The nanobody in this study covers a patch of the Death-on-curing protein from Allobranchiibius where an exposed, largely hydrophobic loop lies beside helices bearing charged side chains.

Target: MNDDEPTEFLTLEDILAVGKAYLGRRPQVRDYGILEAAAGRPRAVVFGEPVYPDIHFKAGALLHSLVKGHALVDGNKRLGLGALRLFYALNGFTVIADDDQKFELVMDVAEGRLVAVEDIAARLEKFARHS

Starting nanobody: QVKLEESGGGLVQAGGSLRLSCAASERSLSILRMAWFRQAPGAEREFVAVIYRNVDKAYYADSVKGRFTISRDNAKVTVYLQMNNLKREDTAVYFCAVLVEVEYGRAVGLKIYWGQGTQVTVSS

Here is the predicted structure of the unmutated complex.
């Protein structure tokens, strides 16, 4: 079944707000350009075709960029998880994974055990349910 | 650096079939997707089909849905286009394209590589 509704993407402001919420303080941003690139990656289009073809690919691209991009002085992993949850929520999905599963996912991405967006997306597909 | 070798083009009667192949020299896991585009004389290059590593993730232009099937062999890093029920409107040079994710410092960029093209001519 195709979902014909347009994807709701996070803005830089959304990412900063979620960072503040998850860190309990204003994020200390090392590089705003990396945050902007992370926000834009899920909506990338090449020759008229979306690069990340479904919601889980888009979520994986977002997570990878936030966790690996090191845009904040501290808290990049928590930012990545928070942004992931907000992204899914805006698009009608609920993250159903437990805390250990979420932690393992973020650590696998951070430490390079999970690199390709398609592999991240495959795991995310198990972690999220359409509401 | 990705080099692409296309084959399988030719002349075919309307209603007929052709199978295109494109082998990529690069065996890197950084290849995100492989695709076919086409360009008729005097027209802009247009999307035909794309496939990701998971073969269930394949997408088609409306004009070819139900007639064309894209597939890939991940071990050979080769993409195929099975073209059935060919029409005059399918006459074009067909290009293989590979999209690669490239890291620039802490950001990720995209790079597209193109093959040389293979001519498909559909006669009535």
């Amino acid at each position: 079944m195709n979902d014909d509704e347009p994807t709701e993407f996070l803005t830089l402001e959304d990412i900063l707000a979620v960072g503040k919420a998850y860190l309990g303080r204003r994020p200390q941003v090392r590089d705003y350009g990396i945050l902007e690139a992370a926000a834009g990656r899920p909506r990338a289009v090449v020759f008229g075709e979306p690069v990340y073809p479904d919601i889980h690919f888009k979520a994986g691209a977002l997570l990878h960029s936030l966790v690996k991009g090191h845009a904040l002085v501290d808290g990049n992993k928590r930012l990545g998880l928070g942004a992931l949850r907000l992204f899914y929520a805006l698009n009608g999905f609920t993250v159903i994974a437990d805390d250990d599963q979420k932690f393992e996912l973020v650590m696998d991405v951070a430490e390079g055990r999970l690199v390709a967006v398609e592999d991240i997306a495959a795991r995310l597909e198990k972690f999220a349910r359409h509401s | 650096q990705v080099k692409l070798e296309e084959s399988g083009g030719g002349l075919v009667q309307a209603g007929g079939s052709l199978r295109l192949s494109c082998a990529a020299s690069e065996r890197s896991l950084s290849i995100l997707r492989m695709a076919w585009f086409r360009q008729a004389p005097g027209a802009e290059r247009e999307f035909v089909a794309v496939i990701y590593r998971n073969v269930d993730k394949a997408y088609y232009a409306d004009s070819v849905k139900g007639r064309f099937t894209i597939s890939r062999d991940n071990a050979k890093v080769t993409v195929y286009l099975q073209m059935n029920n060919l029409k005059r409107e399918d006459t074009a040079v067909y290009f293989c394209a590979v999209l690669v994710e490239v890291e620039y410092g802490r950001a990720v960029g995209l790079k597209i590589y193109w093959g040389q093209g293979t001519q498909v001519t559909v006669s009535s």

Numbering runs sequentially along each chain rather than following an antibody scheme. All structures and outcomes here come from computation, and no affinity has been measured. Each mutant is built on and compared with the baseline, the best design so far.

## Mutant 1: R33Q, A107L, I112V

In CDR1, R33 hydrogen-bonds to the backbone of target P50. In CDR3, A107 grazes target I34 and I112 rests on target F47. With all three mutations, predicted binding is improved, and this becomes the baseline.

Q33 keeps the hydrogen bond and adds contact with F47, L107 packs against I34, and V112 stays on F47. The pose shifts, bringing binder A35 and V50 onto the same ring. Fuller burial of that ring may explain the gain, though no single mutation can be credited.

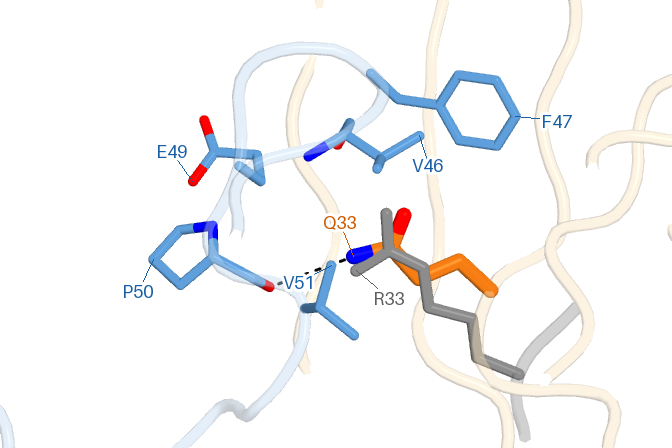
R33Q beside target V46, F47, E49, P50 and V51, with the old side chain gray, the new one orange and target residues blue. Only one of the repeated predictions is pictured each time, with dashes for its possible hydrogen bonds; a bond that most other predictions lack is treated as absent in the text.

## Mutant 2: L29V, A58S

Neither L29 in CDR1 nor A58 in CDR2 makes lasting contact with the target. Predicted binding is essentially unchanged, so the baseline stays. The replacements also lie clear of the target, and a salt bridge from binder R53 to target E118 disappears at no evident cost.

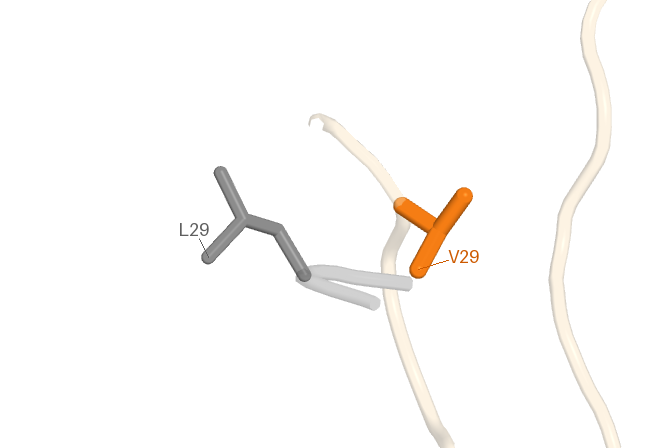
L29V, with no target residue near enough to draw.

## Mutant 3: E101V, L107Y

E101 in CDR3 forms a salt bridge with target R41 and a hydrogen bond with target Y52, while L107 lies against target I34. The modelled interaction gets much weaker, and both mutations are dropped.

V101 scarcely reaches either partner. Y107 keeps I34 and adds a hydrogen bond to target D31. Losing the carboxylate's two polar links is the likelier cause, although the bulkier tyrosine may contribute.

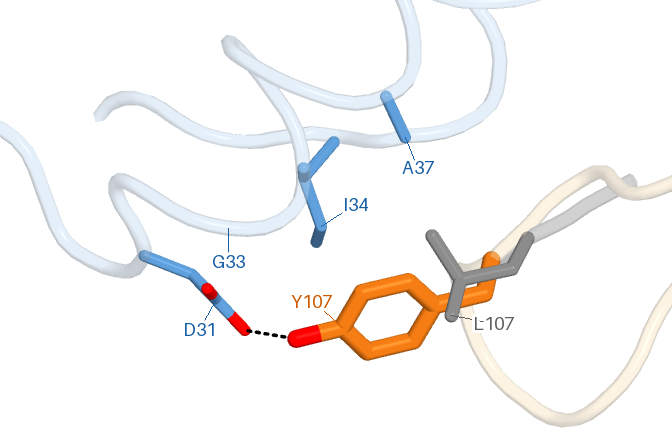
L107Y near target D31, G33, I34 and A37.

## Mutant 4: L99N

L99 in CDR3 packs against V46, F47 and V51 of the target loop. Asparagine here is predicted to boost binding and is carried forward.

N99 retains V46 and F47 but gives up V51. Binder L32 now settles on target V51 and Y52, and binder Q33 moves its hydrogen bond from the backbone of P50 to that of V46. The smaller, polar residue may let its neighbours fit the loop better, even though it faces hydrophobic side chains.

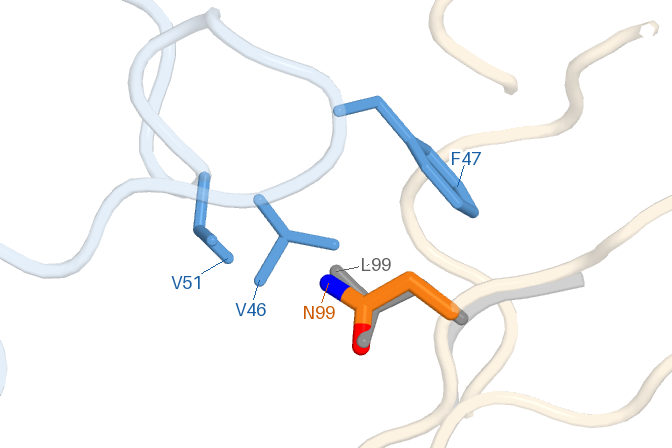
L99N against target V46, F47 and V51.

## Mutant 5: Y52D, Y59V, L110F

Binder Y52 in CDR2 hydrogen-bonds to the backbone of target P50 and packs on P50 and P53. Y59 touches target E49, and L110 touches target V51. Predicted binding is reduced, and the baseline holds.

D52 keeps only P53, V59 stays on E49, and F110 extends to target A44 and Y52. Binder V55 loses target P53 and F57, and binder N54 loses its hydrogen bond to E118. A loosened CDR2 plausibly outweighs the phenylalanine's extra reach.

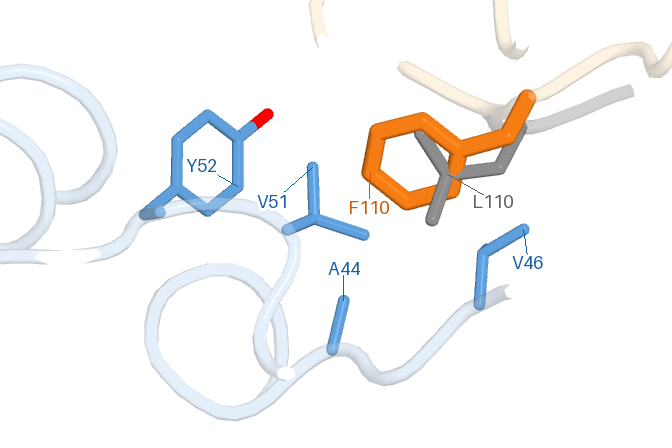
L110F among target A44, V46, V51 and Y52.

## Mutant 6: R53T, E101D, V108D

R53 pairs with target E118, E101 engages target R41 and Y52, and V108 packs on R41. This combination is predicted to diminish binding and is set aside.

T53 and D108 make no steady contact. The shorter D101 still pairs with R41 but misses Y52, and binder L32 leaves the target loop. Keeping the charge at 101 is evidently not enough to offset these combined losses.

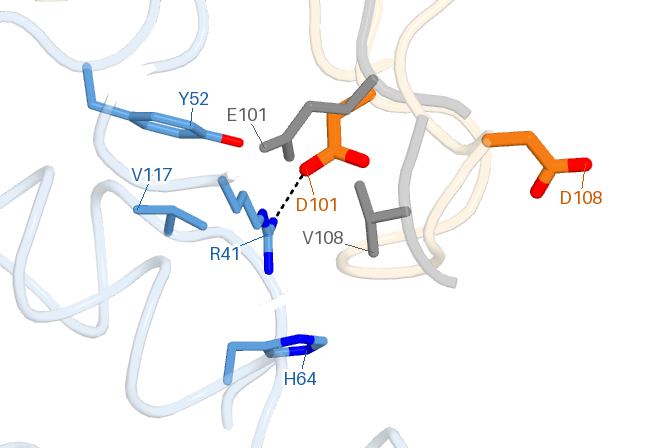
E101D and V108D near target R41, Y52, H64 and V117.

## Mutant 7: Y52R

Binder Y52, which touches both target prolines, P50 and P53, now changes alone. Predicted binding falls sharply, and the tyrosine stays.

R52 touches P53 but loses the packing and hydrogen bond at P50, while binder V55 leaves target P53 and F57. Aromatic rings stack well on proline, and a flexible, charged chain probably cannot supply that surface.

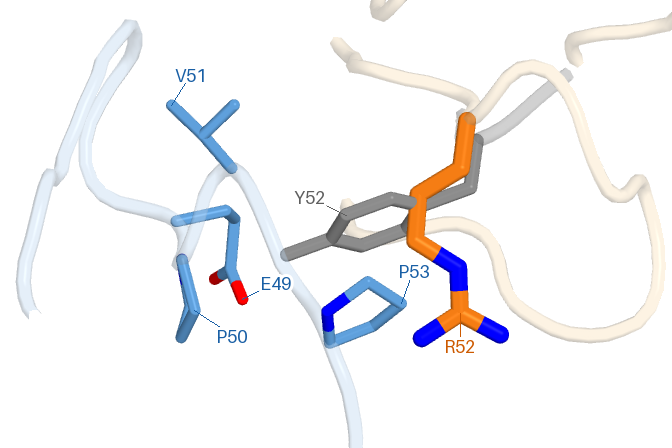
Y52R beside target E49, P50, V51 and P53.

## Mutant 8: A97L

A97, at the base of CDR3, packs on target F47. With leucine, the modelled interaction becomes far weaker, and the mutation is discarded.

The complex has no reliable predicted arrangement, so new contacts cannot be read. Several binder residues already surround F47, and leucine probably takes space the ring needs.

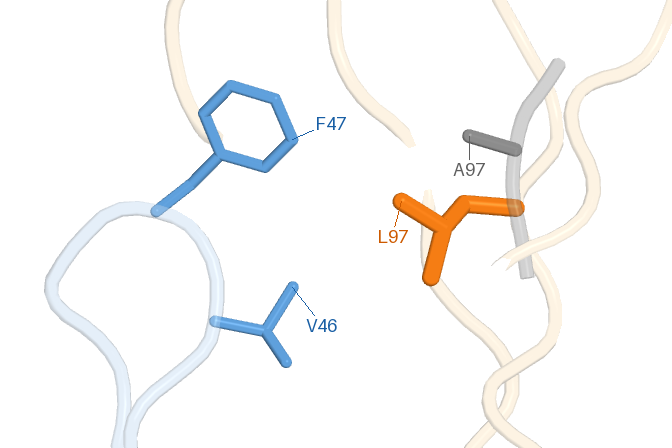
A97L next to target V46 and F47.

## Mutant 9: N54H, A58S

N54 in CDR2 packs against and hydrogen-bonds to target E118, while A58 has no stable partner. The modelled interaction gets stronger, and both mutations enter the baseline.

H54 preserves the E118 contacts and adds packing on target F57, though binder R53 loses its salt bridge. S58 remains off the interface and brought no gain in mutant 2, so histidine, both aromatic and polar, is the likelier contributor.

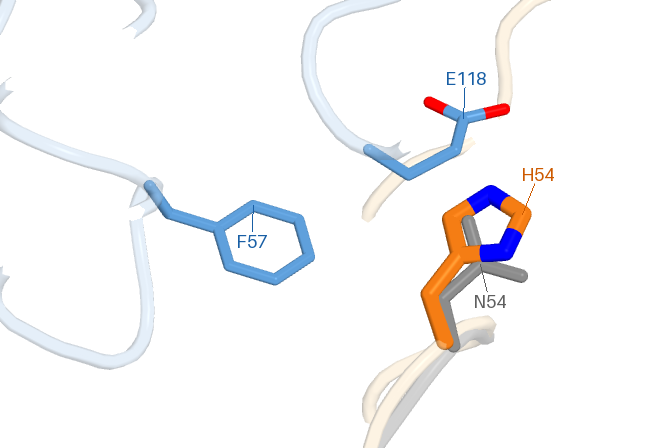
N54H with target F57 and E118.

## Mutant 10: Y52L

Binder Y52 still lies across target P50 and P53, hydrogen-bonded to the P50 backbone. Leucine is predicted to diminish binding and is not kept.

Like aspartate and arginine, L52 holds only P53. Binder K57 also loses its hydrogen bond to the P53 backbone. Hydrophobicity alone seems insufficient without tyrosine's ring and hydroxyl.

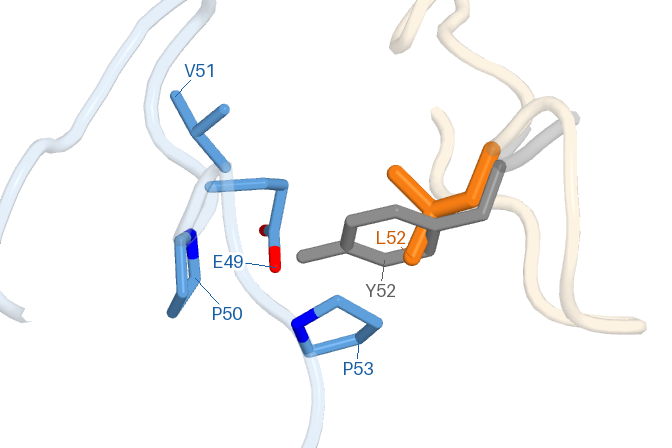
Y52L beside target E49, P50, V51 and P53.

## Mutant 11: Q33K, R106K

In the current baseline, Q33 hydrogen-bonds to the backbone of target V46, E49 and P50 and packs on F47 and V51. R106 in CDR3 lies on target I34 and G69, close to the like-charged R30. Predicted binding is reduced, leaving the baseline in place.

K33 retains the hydrogen bonds, but both it and binder L32 lose V51. K106 trades I34 for target H70. Poorer packing on the loop, or a partly buried charge at 33, could be responsible.

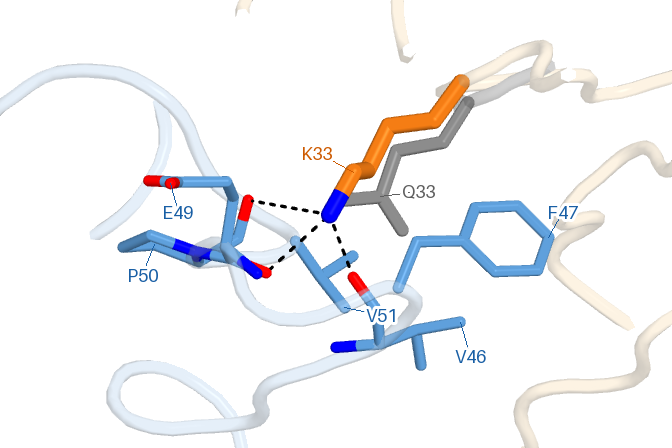
Q33K against target V46, F47, E49, P50 and V51.

## Mutant 12: K57I, E101F, R106L

K57 in CDR2 hydrogen-bonds to the backbone of target P53, E101 holds target R41 and Y52, and R106 covers target I34 and G69. The modelled interaction weakens, and none of the three is retained.

I57 only brushes P53, F101 packs on R41 without a salt bridge, and L106 loses steady contact. Binder L107 and V108 also slip off I34 and R41. As in mutant 3, a hydrophobic residue at 101 appears a poor substitute, though the other mutations may share the cost.

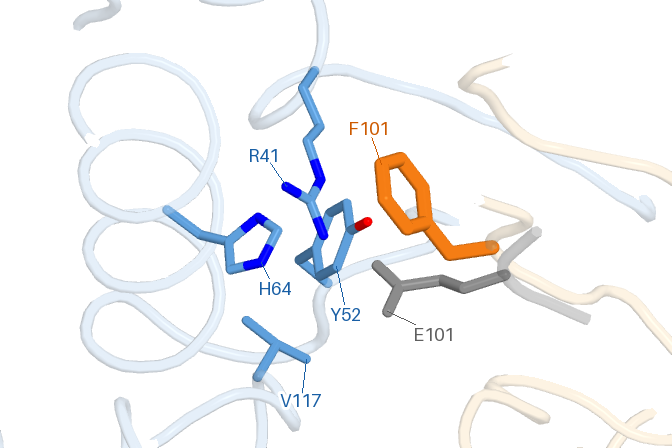
E101F near target R41, Y52, H64 and V117.

## Mutant 13: H54F, E103P, L107Q

H54 contacts target F57 and E118, E103 skims target V115, and L107 packs on target I34. Predicted binding stays about level, and the baseline stands.

F54 packs on both partners without the hydrogen bond, P103 lies clear, and Q107 still meets I34. Unless opposing effects cancel, a ring at 54 may matter more than its hydrogen bond.

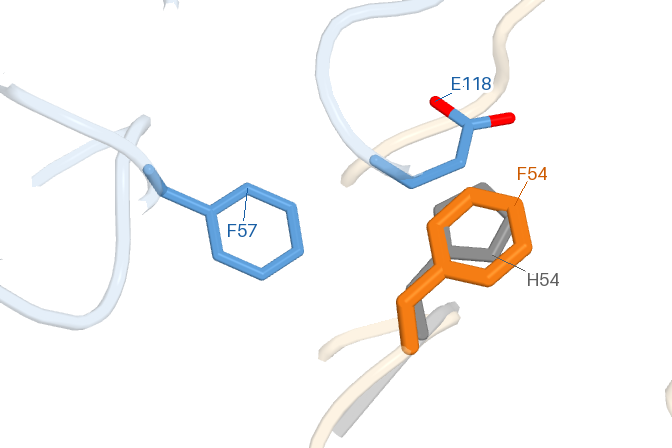
H54F with target F57 and E118.

## Mutant 14: L32M

L32 in CDR1 rests on target V51 and Y52. Methionine makes no clear difference to predicted binding and is not adopted. It keeps both contacts and also reaches target F57 and V117, so the added contacts do not account for the flat result.

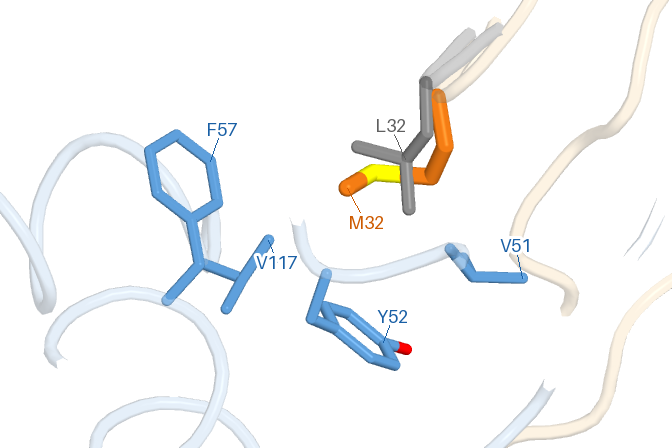
L32M among target V51, Y52, F57 and V117.

## Mutant 15: R106L

R106 packs on target I34 and G69, with its charge near target R30. Predicted binding is effectively unchanged, and arginine remains.

L106 touches only G69, so relief from repulsion may balance lost packing. This also suggests that the loss in mutant 12 came mainly from position 57 or 101.

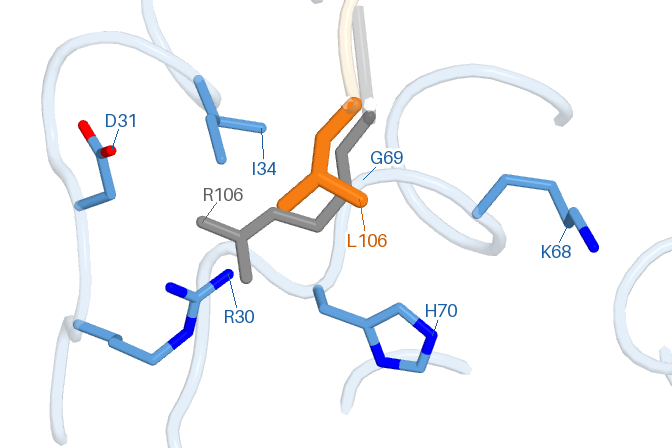
R106L near target R30, I34, G69 and H70.

## Mutant 16: E103L, V108D

E103 makes marginal contact with target V115, and V108 lies against target R41. Together these mutations are predicted to diminish binding, and they are not kept.

L103 packs on target H64 and V115, but D108 again makes no steady contact, and binder R106 leaves target G69. Both mutants containing V108D fare worse, hinting that R41 is better served by nonpolar packing here than by a second acid, although the mutation is never tested alone.

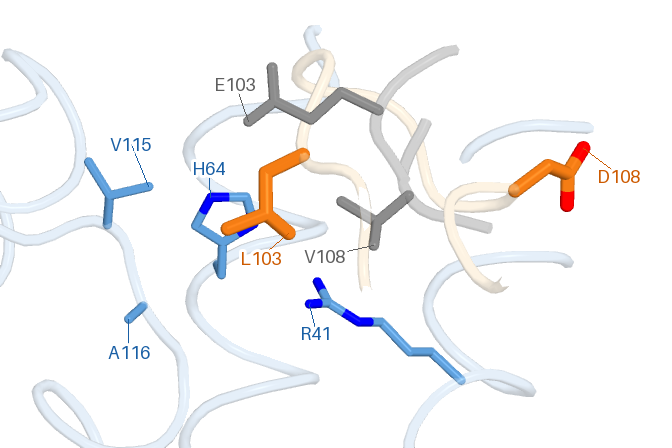
E103L and V108D near target R41, H64, V115 and A116.

## What the predictions favor

The best design is mutant 9, carrying R33Q, N54H, A58S, L99N, A107L and I112V. Its interface is modelled with confidence, and its predicted binding is much stronger than that of the starting nanobody.

Final nanobody: QVKLEESGGGLVQAGGSLRLSCAASERSLSILQMAWFRQAPGAEREFVAVIYRHVDKSYYADSVKGRFTISRDNAKVTVYLQMNNLKREDTAVYFCAVNVEVEYGRLVGLKVYWGQGTQVTVSS

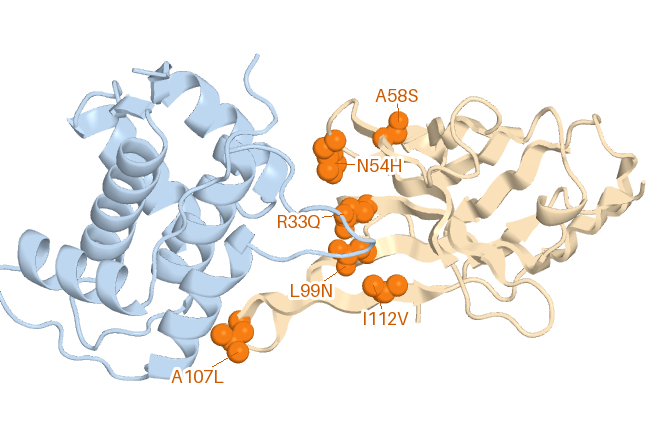
The whole final complex, with the target pale blue, the binder pale orange and side chains that differ from the start as orange spheres.

The predictions favor a close fit around the target loop from V46 to P53. Target F47 is enclosed by binder A35, F37, V50, A97, N99 and V112, with alanine preferred to leucine at 97 and asparagine to leucine at 99. Binder Q33 bonds to the loop's backbone, L32 covers target V51 and Y52, and a tyrosine at binder position 52 spans the two prolines.

Beside the loop, they favor glutamate at binder position 101 to link target R41 and Y52, a nonpolar residue at 108 against R41, and a ring at 54 against target F57 and E118. Binder positions 29, 58 and 106 appear more tolerant. The changes to avoid are crowding target F47, replacing binder Y52 and, less certainly, removing the acid at 101 or adding one at 108.